# Antibody Fv variants against a BlaI/MecI/CopY family transcriptional regulator

Target, a BlaI/MecI/CopY family transcriptional regulator: MISCDYSIFYMLFETDIYIMTGFKFDPAKEGLRKTLREYEELALRYLWSIGEEGAGSGKAWREVNEDLGAEKTISRASVIFFLNRMVDQGVLGFRDATGKGGHHRIYYPLMDERGYKKYVLKTIIDSMMRDFPEEAKETLLEF

Starting Fv, numbered sequentially along each chain: VH: QVQLVQSGAEVKKPGASVKVSCKAFGYTFTMFLLHWVRQAPGQGLEWVGWIQRVLGVTNYAQKFQGRVTMTRDTSISTAYMELSRLRSDDTAVYYCARLGLNQPLEHIWGQGTMVTVSS VL: DIQMTQSPSSVSASVGDRVTIACRASESISSYLNWYQQRPGKAPQLLIYAASNLASGVPSRFSGSGSGTDFTLTINSLQPEDFATYYCQQAQSNPLTFGGGTKLEIK

A model of the two together, with the target as the first chain:
């Protein structure tokens, strides 16, 4: 699990297709789990709860692990990777904070939960409209 | 493949404005931040800012705050950067780019738009 | 703002040479450093991300190292296509900032 998961991750990082967006959508999952793993949802919900003040990766990591069950932990590296992916996707912003140890990233939300839901929906709809324009248009009119 | 195509070269007078366009082809236009970077002739690269194209959120370098406006029209997969009150030192090639922090496969640059501000 | 200082500003070298380019950040940027190659009249192209990782399709003669404030790009056994300008860029904080560039010229 732990060692194998990291090895698989680095191996997949060498392929062009799998890591390209990091976006996954599973319609069978409930709520935000449609696009987020458990720890990812916990990280975003924490950042949404504190808003523009934001948090460093260490604080986000501690909050996520406090909210996970006693038998689950997630590495700080995994949380940092997720936070930086969300920055690349424009879901989170960051600013520099200077202190005793030098520069740190303070991550903050660029959108609230409602905004994130719209982001997911628009991403999916734009993708479907590009590849299946007639079928997508017809289907949307039925709502 | 994802591609960013920019509008053509512009010649402007000091005090005018310029609006550069950046049209995306390929994958989802709105999925990632779009950065703008400029390069004065014979000089290095300078970051102007980014736009989050779904909701239109922007972040500008302090140097450009108040003079730059970044917008988008998702219906035609196009982003815009407008720079006002042009000065001769705004003469540069302006690039739009999709830049990742830890994901190099997501770095895509437009071909650049030369903006010349002549007095 | 984090200042990025590149050295040398230019270097003259021959095909087959080994070249080293240095980049120093005014403050720690951890490993959030990218290297770009720019040929005349073209947009920059990513070579190295996160200080030491080769971008897709980049030949193994390129390598990057360093963390904190001091970083190095090394080109082993220069090829004709490697004569270009090289930039480092920090991605630790906004505004993103670039080094002044190193022009690599044929001797």
């Amino acid at each position: 699990m732990i060692s194998c998961d990291y090895s698989i991750f680095y191996m997949l990082f060498e392929t062009d297709i799998y890591i390209m967006t990091g976006f996954k959508f599973d319609p069978a999952k409930e709520g935000l789990r449609k696009t987020l793993r458990e720890y990812e949802e916990l990280a975003l919900r924490y950042l949404w709860s504190i808003g523009e003040e934001g948090a460093g990766s260490g604080k986000a990591w501690r909050e996520v692990n406090e909210d996970l069950g006693a038998e689950k932990t997630i590495s700080r590296a995994s949380v940092i990777f997720f936070l930086n992916r969300m920055v690349d996707q424009g879901v989170l912003g960051f600013r520099d904070a200077t202190g005793k140890g030098g520069h740190h990233r303070i991550y903050y939300p660029l959108m609230d939960e409602r905004g994130y839901k719209k982001y997911v929906l628009k991403t999916i709809i734009d993708s479907m409209m590009r590849d299946f324009p007639e079928e997508a248009k017809e289907t949307l009119l039925e709502f | 493949q994802v591609q960013l195509v920019q509008s053509g070269a512009e010649v402007k007078k000091p005090g005018a404005s310029v609006k550069v366009s950046c049209k995306a082809f390929g994958y989802t236009f709105t999925m990632f931040l779009l950065h703008w970077v400029r390069q004065a002739p014979g000089q290095g690269l300078e970051w102007v800012g980014w736009i989050q194209r779904v909701l239109g959120v922007t972040n500008y370098a302090q140097k450009f705050q108040g003079r730059v406006t970044m917008t988008r029209d998702t219906s035609i997969s196009t982003a815009y950067m407008e720079l006002s009150r042009l000065r001769s030192d705004d003469t540069a090639v302006y690039y739009c780019a999709r830049l990742g922090l830890n994901q190099p496969l997501e770095h895509i640059w437009g071909q650049g738009t030369m903006v010349t501000v002549s007095s | 703002d984090i200042q990025m200082t590149q050295s040398p500003s230019s270097v003259s070298a021959s095909v087959g040479d080994r070249v080293t380019i240095a980049c120093r950040a005014s403050e720690s940027i951890s490993s959030y450093l990218n290297w770009y190659q720019q040929r005349p009249g073209k947009a920059p192209q990513l070579l190295i991300y996160a200080a030491s990782n080769l971008a897709s399709g980049v030949p193994s003669r390129f390598s990057g190292s360093g963390s904190g404030t001091d970083f190095t790009l090394t080109i082993n056994s220069l090829q004709p296509e490697d004569f270009a300008t090289y930039y480092c860029q920090q991605a630790q904080s906004n505004p993103l900032t670039f080094g002044g560039g190193t022009k690599l010229e044929i001797k």

All structures, and all gains, losses and neutral outcomes, were computed rather than measured.

Trial 1. F to N at heavy position 32, in CDR-H1, was predicted to weaken binding. The phenylalanine had rested against target T21 and Q89. The variant could not be placed reliably, so it could only be inferred that a small polar amide was a poor substitute for the ring. The starting design remained the parent.

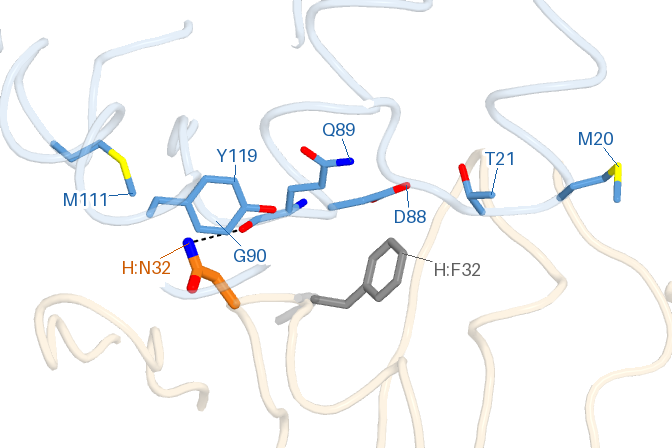
F to N at heavy position 32, with the old side chain in gray, the new one in orange and target residues including T21, D88 and Q89 in blue. In every panel, a dashed line is a polar contact in that particular model; the text counts only contacts that most of the models share.

Trial 2. F to Y at heavy position 32 left computed binding about the same. Tyrosine kept the packing on target Q89 and hydrogen-bonded to the backbone of target T21. Keeping the ring seemed to matter more than adding a hydroxyl, and the edit was not retained.

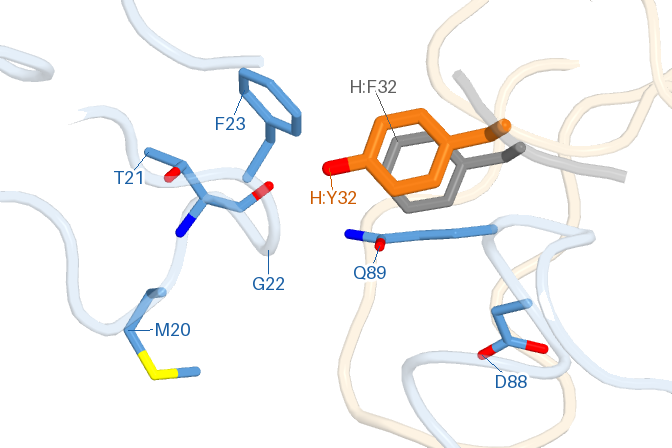
F to Y at heavy position 32, with target T21, G22 and Q89.

Trial 3. Three heavy edits, T to Q at position 28, F to N at position 32 and Q to L at position 103, together ranked far lower. Heavy T28 in CDR-H1 had grazed target T123, S127 and R130, and heavy Q103 in CDR-H3 had grazed target F81, R85 and D88. No dependable pose emerged. Heavy N32 had been disfavored alone, but the other edits' shares were unknown.

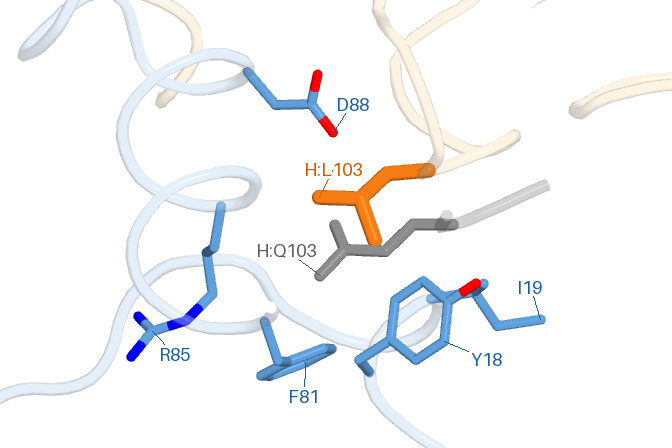
Q to L at heavy position 103, with target F81, R85 and D88.

Trial 4. Q to F at heavy position 52, in CDR-H2, was disfavored by the calculation. Glutamine had lain against target G90. A rigid ring may have fitted poorly so near the target backbone, though the variant's placement was too uncertain to show this.

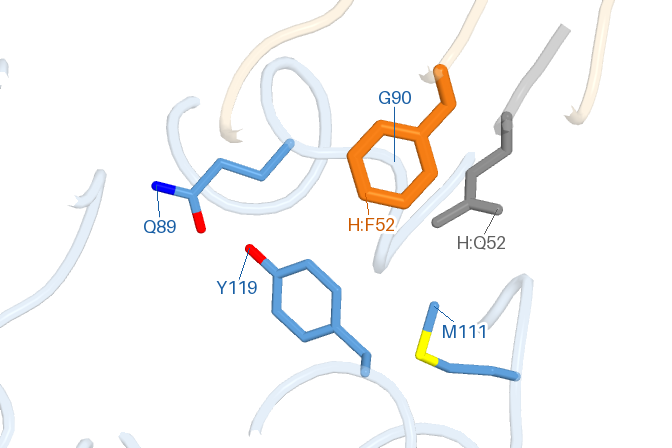
Q to F at heavy position 52, with target Q89, G90 and Y119.

Trial 5. N to D at heavy position 102, in CDR-H3, ranked level with the parent. Asparagine had only brushed target N84 and D88, whereas aspartate hydrogen-bonded to N84. The cost of desolvating a charge may have offset that bond, and the parent was kept.

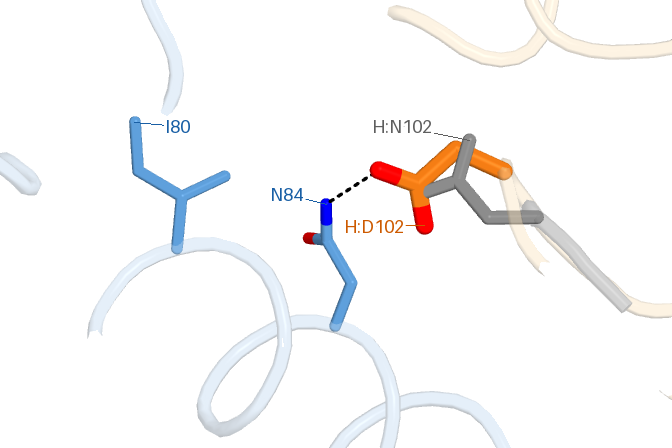
N to D at heavy position 102, with target I80 and N84.

Trial 6. L to H at heavy position 101, in CDR-H3, was predicted to be roughly neutral. Histidine preserved the packing on target V87 and the backbone hydrogen bond to target D88. It added a side-chain bond to D88 and packing on target D88 and F94. The richer contacts brought no computed advantage, so leucine stayed.

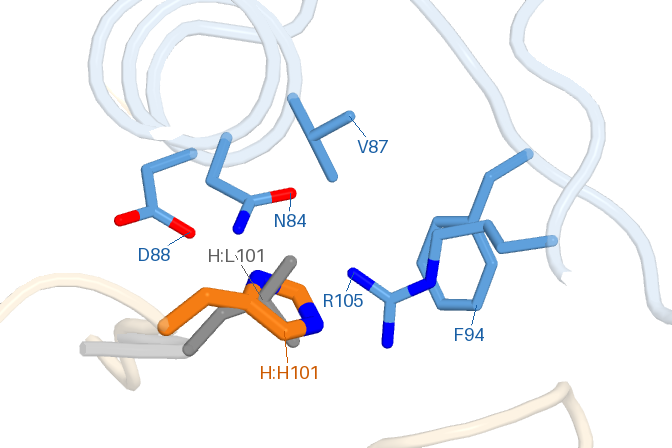
L to H at heavy position 101, with target V87, D88 and F94.

Trial 7. With M to G at heavy position 31, in CDR-H1, computed binding went up sharply. Methionine had packed against target T21 and made a backbone hydrogen bond to target Y119, while glycine hardly reached the target. However, heavy Q52 gained a hydrogen bond to the backbone of target Q89 and packing on Y119, suggesting that removing the side chain let the neighboring loop settle differently. This variant became the parent.

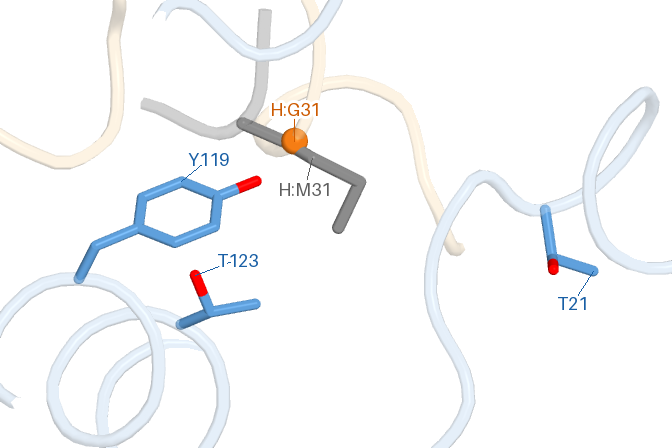
M to G at heavy position 31, with target T21, Y119 and T123.

Trial 8. L to Y at heavy positions 33 and 101, with N to F at light position 94, was predicted to impair binding severely. Heavy L33 in CDR-H1 had touched target G90 and bonded backbone to backbone with target D88. Heavy L101 had lain against target N84, V87, D88 and F94, and light N94 in CDR-L3 had also met target F94. The larger rings may have crowded this patch, but no reliable pose was found and no single edit could be blamed.

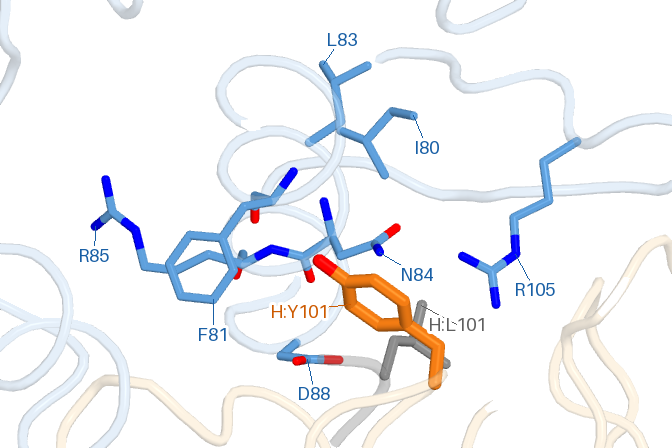
L to Y at heavy position 101, with the variant laid onto the parent's pose beside target N84, D88 and R105.

Trial 9. The heavy edits G to N at position 31, N to L at position 102 and L to W at position 105 were strongly disfavored by the calculation. Heavy N31 reached target F23, while position 105 in CDR-H3 remained peripheral. In this parent, heavy N102 had hydrogen-bonded to target N84 and the backbone of target F81. Leucine's side chain could make neither bond, a plausible contributor that was not tested alone.

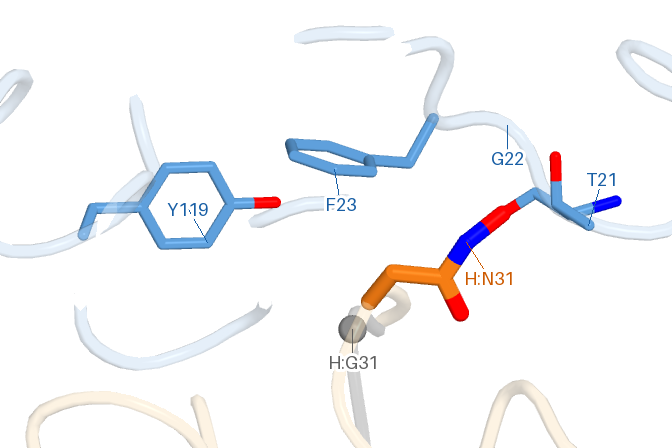
G to N at heavy position 31, with target T21, F23 and Y119.

Trial 10. After V to F at heavy position 54, in CDR-H2, computed binding went down steeply. The ring retained valine's contacts with target Y119 and K122 and extended to target K118. Yet heavy Q52 and L55 both lost their packing on Y119, and Q52 moved its hydrogen bond from the backbone of target Q89 to that of G90. In this parent, the extra bulk apparently displaced its neighbors.

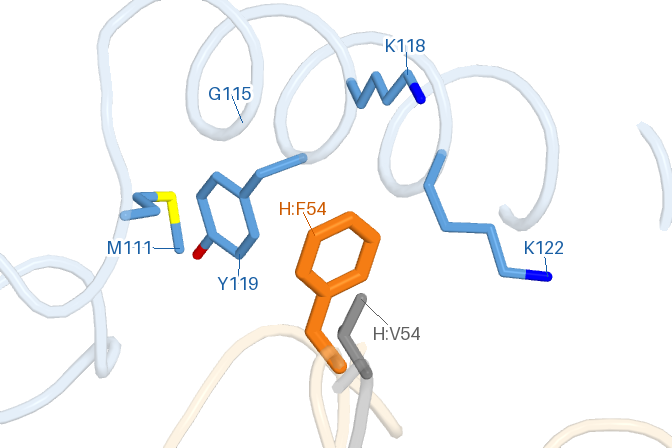
V to F at heavy position 54, with the old binder laid onto the new pose beside target K118, Y119 and K122.

Trial 11. F to P at heavy position 32, N to L at heavy position 102 and A to Y at light position 91 together ranked much lower. Proline touched target Q89 and Y119 but gave up the ring's contacts with target T21, G22 and D88. Heavy L102 packed broadly but lacked asparagine's side-chain bonds, and light Y91 in CDR-L3 kept the backbone bond to target R105. Heavy L33 lost its backbone pairing with D88, perhaps because the adjacent proline reshaped the loop, although the edits' effects could not be separated.

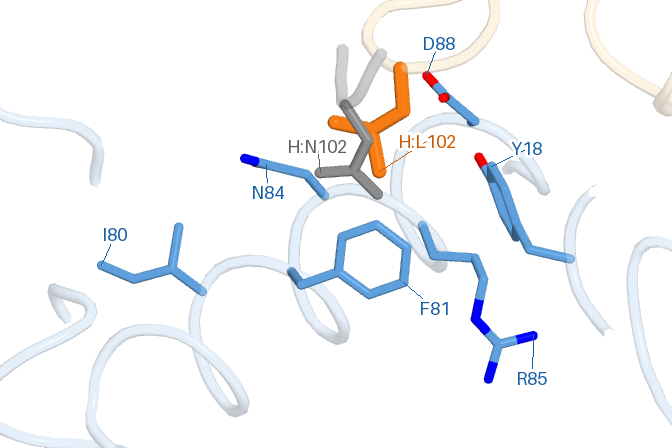
N to L at heavy position 102, with target Y18, F81, N84 and R85.

Trial 12. F to Y at heavy position 32, now beside heavy G31, was predicted to weaken binding. Tyrosine hydrogen-bonded to the backbone of target G22 but no longer packed on target T21. Meanwhile heavy L101 lost contact with target F94, and heavy N102 lost its bond to target N84. These indirect losses may explain why a previously neutral edit carried a cost here.

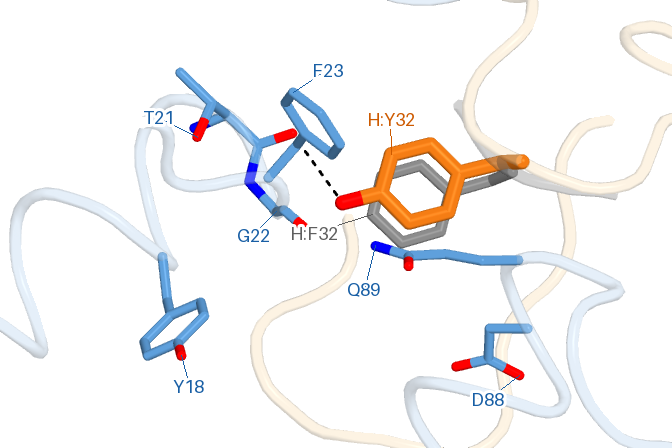
F to Y at heavy position 32, with target G22, D88 and Q89.

Trial 13. N to F at heavy position 102 ranked far below the parent. Phenylalanine could not supply asparagine's hydrogen bonds to target F81 and N84, and it needed more room. Without a trustworthy pose, both explanations remained inferences.

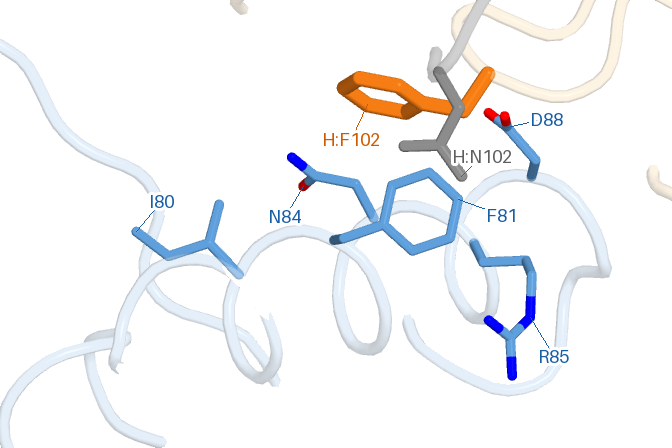
N to F at heavy position 102, with target F81, N84 and D88.

Trial 14. G to M at heavy position 31, V to F at heavy position 54 and N to Y at light position 94 were together predicted to strengthen binding. The pose shifted, and heavy M31 packed on target F23 and T123, rather than on T21 as at the start. Heavy F54 again met target K118, Y119 and K122, and light Y94 kept the contact with target F94. Heavy T28 and L55 gained packing on target T123 and M111, respectively. Since each heavy edit alone ranked far below the parent, the benefit seemed to depend on the combination. All three were carried forward in the new parent.

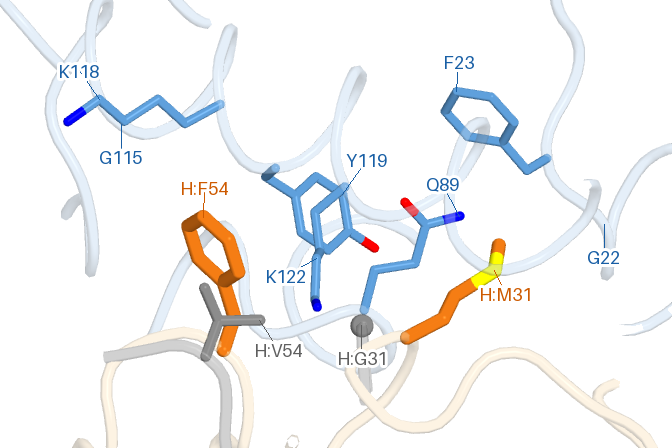
V to F at heavy position 54 and G to M at heavy position 31, with the old binder laid onto the new pose beside target F23, K118, Y119 and K122.

Trial 15. R to P at heavy position 53, in CDR-H2, was favored by the calculation. Neither residue touched the target consistently. Elsewhere, heavy T28 gained a hydrogen bond to target R130, heavy T30 packed on target K122, and heavy Q52 regained its bond to the backbone of target Q89, though heavy W50 left target L110. Proline may have helped by restricting the loop's shape, and the edit was kept.

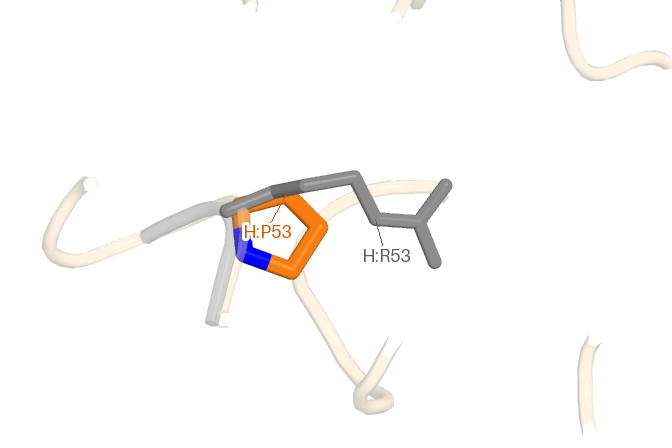
R to P at heavy position 53, with no target residue near enough to be drawn.

The best design came from trial 15 and ranked far higher than the start, with a confidently predicted interface. It differed from the start by heavy P53, heavy F54 and light Y94.

Final Fv: VH: QVQLVQSGAEVKKPGASVKVSCKAFGYTFTMFLLHWVRQAPGQGLEWVGWIQPFLGVTNYAQKFQGRVTMTRDTSISTAYMELSRLRSDDTAVYYCARLGLNQPLEHIWGQGTMVTVSS VL: DIQMTQSPSSVSASVGDRVTIACRASESISSYLNWYQQRPGKAPQLLIYAASNLASGVPSRFSGSGSGTDFTLTINSLQPEDFATYYCQQAQSYPLTFGGGTKLEIK

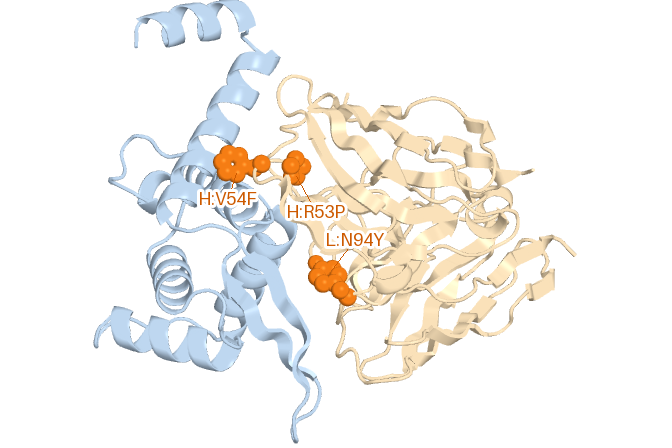
The whole final complex, with the target in pale blue, the binder in pale orange and side chains that differ from the start as orange spheres.

Overall, the predictions favored a binder centered on target D88, Q89 and G90, held by backbone hydrogen bonds from heavy L33 and L101, a phenylalanine ring at heavy 32 and a hydrogen-bonding glutamine at heavy 52. Heavy 101 accepted leucine or histidine, and heavy 102 did best with a small polar side chain. Hydrophobic heavy M31 and F54 covered the target helix from K118 to T123, a pairing tested only with light Y94 against target F94 and favored further by proline at heavy 53. Light E27, Y32, A91 and Q92 supplied hydrogen bonds to target H103, N84, R105 and D96, respectively.

The calculations disfavored asparagine at heavy 32, phenylalanine at heavy 52 or 102, and heavy F54 alone in the G31 parent. They also disfavored the combinations containing heavy P32, heavy L102, or tyrosines at heavy 33 and 101. Extra contacts at an edited residue were a poor guide to rank, and the same edit could fare differently depending on the residues around it.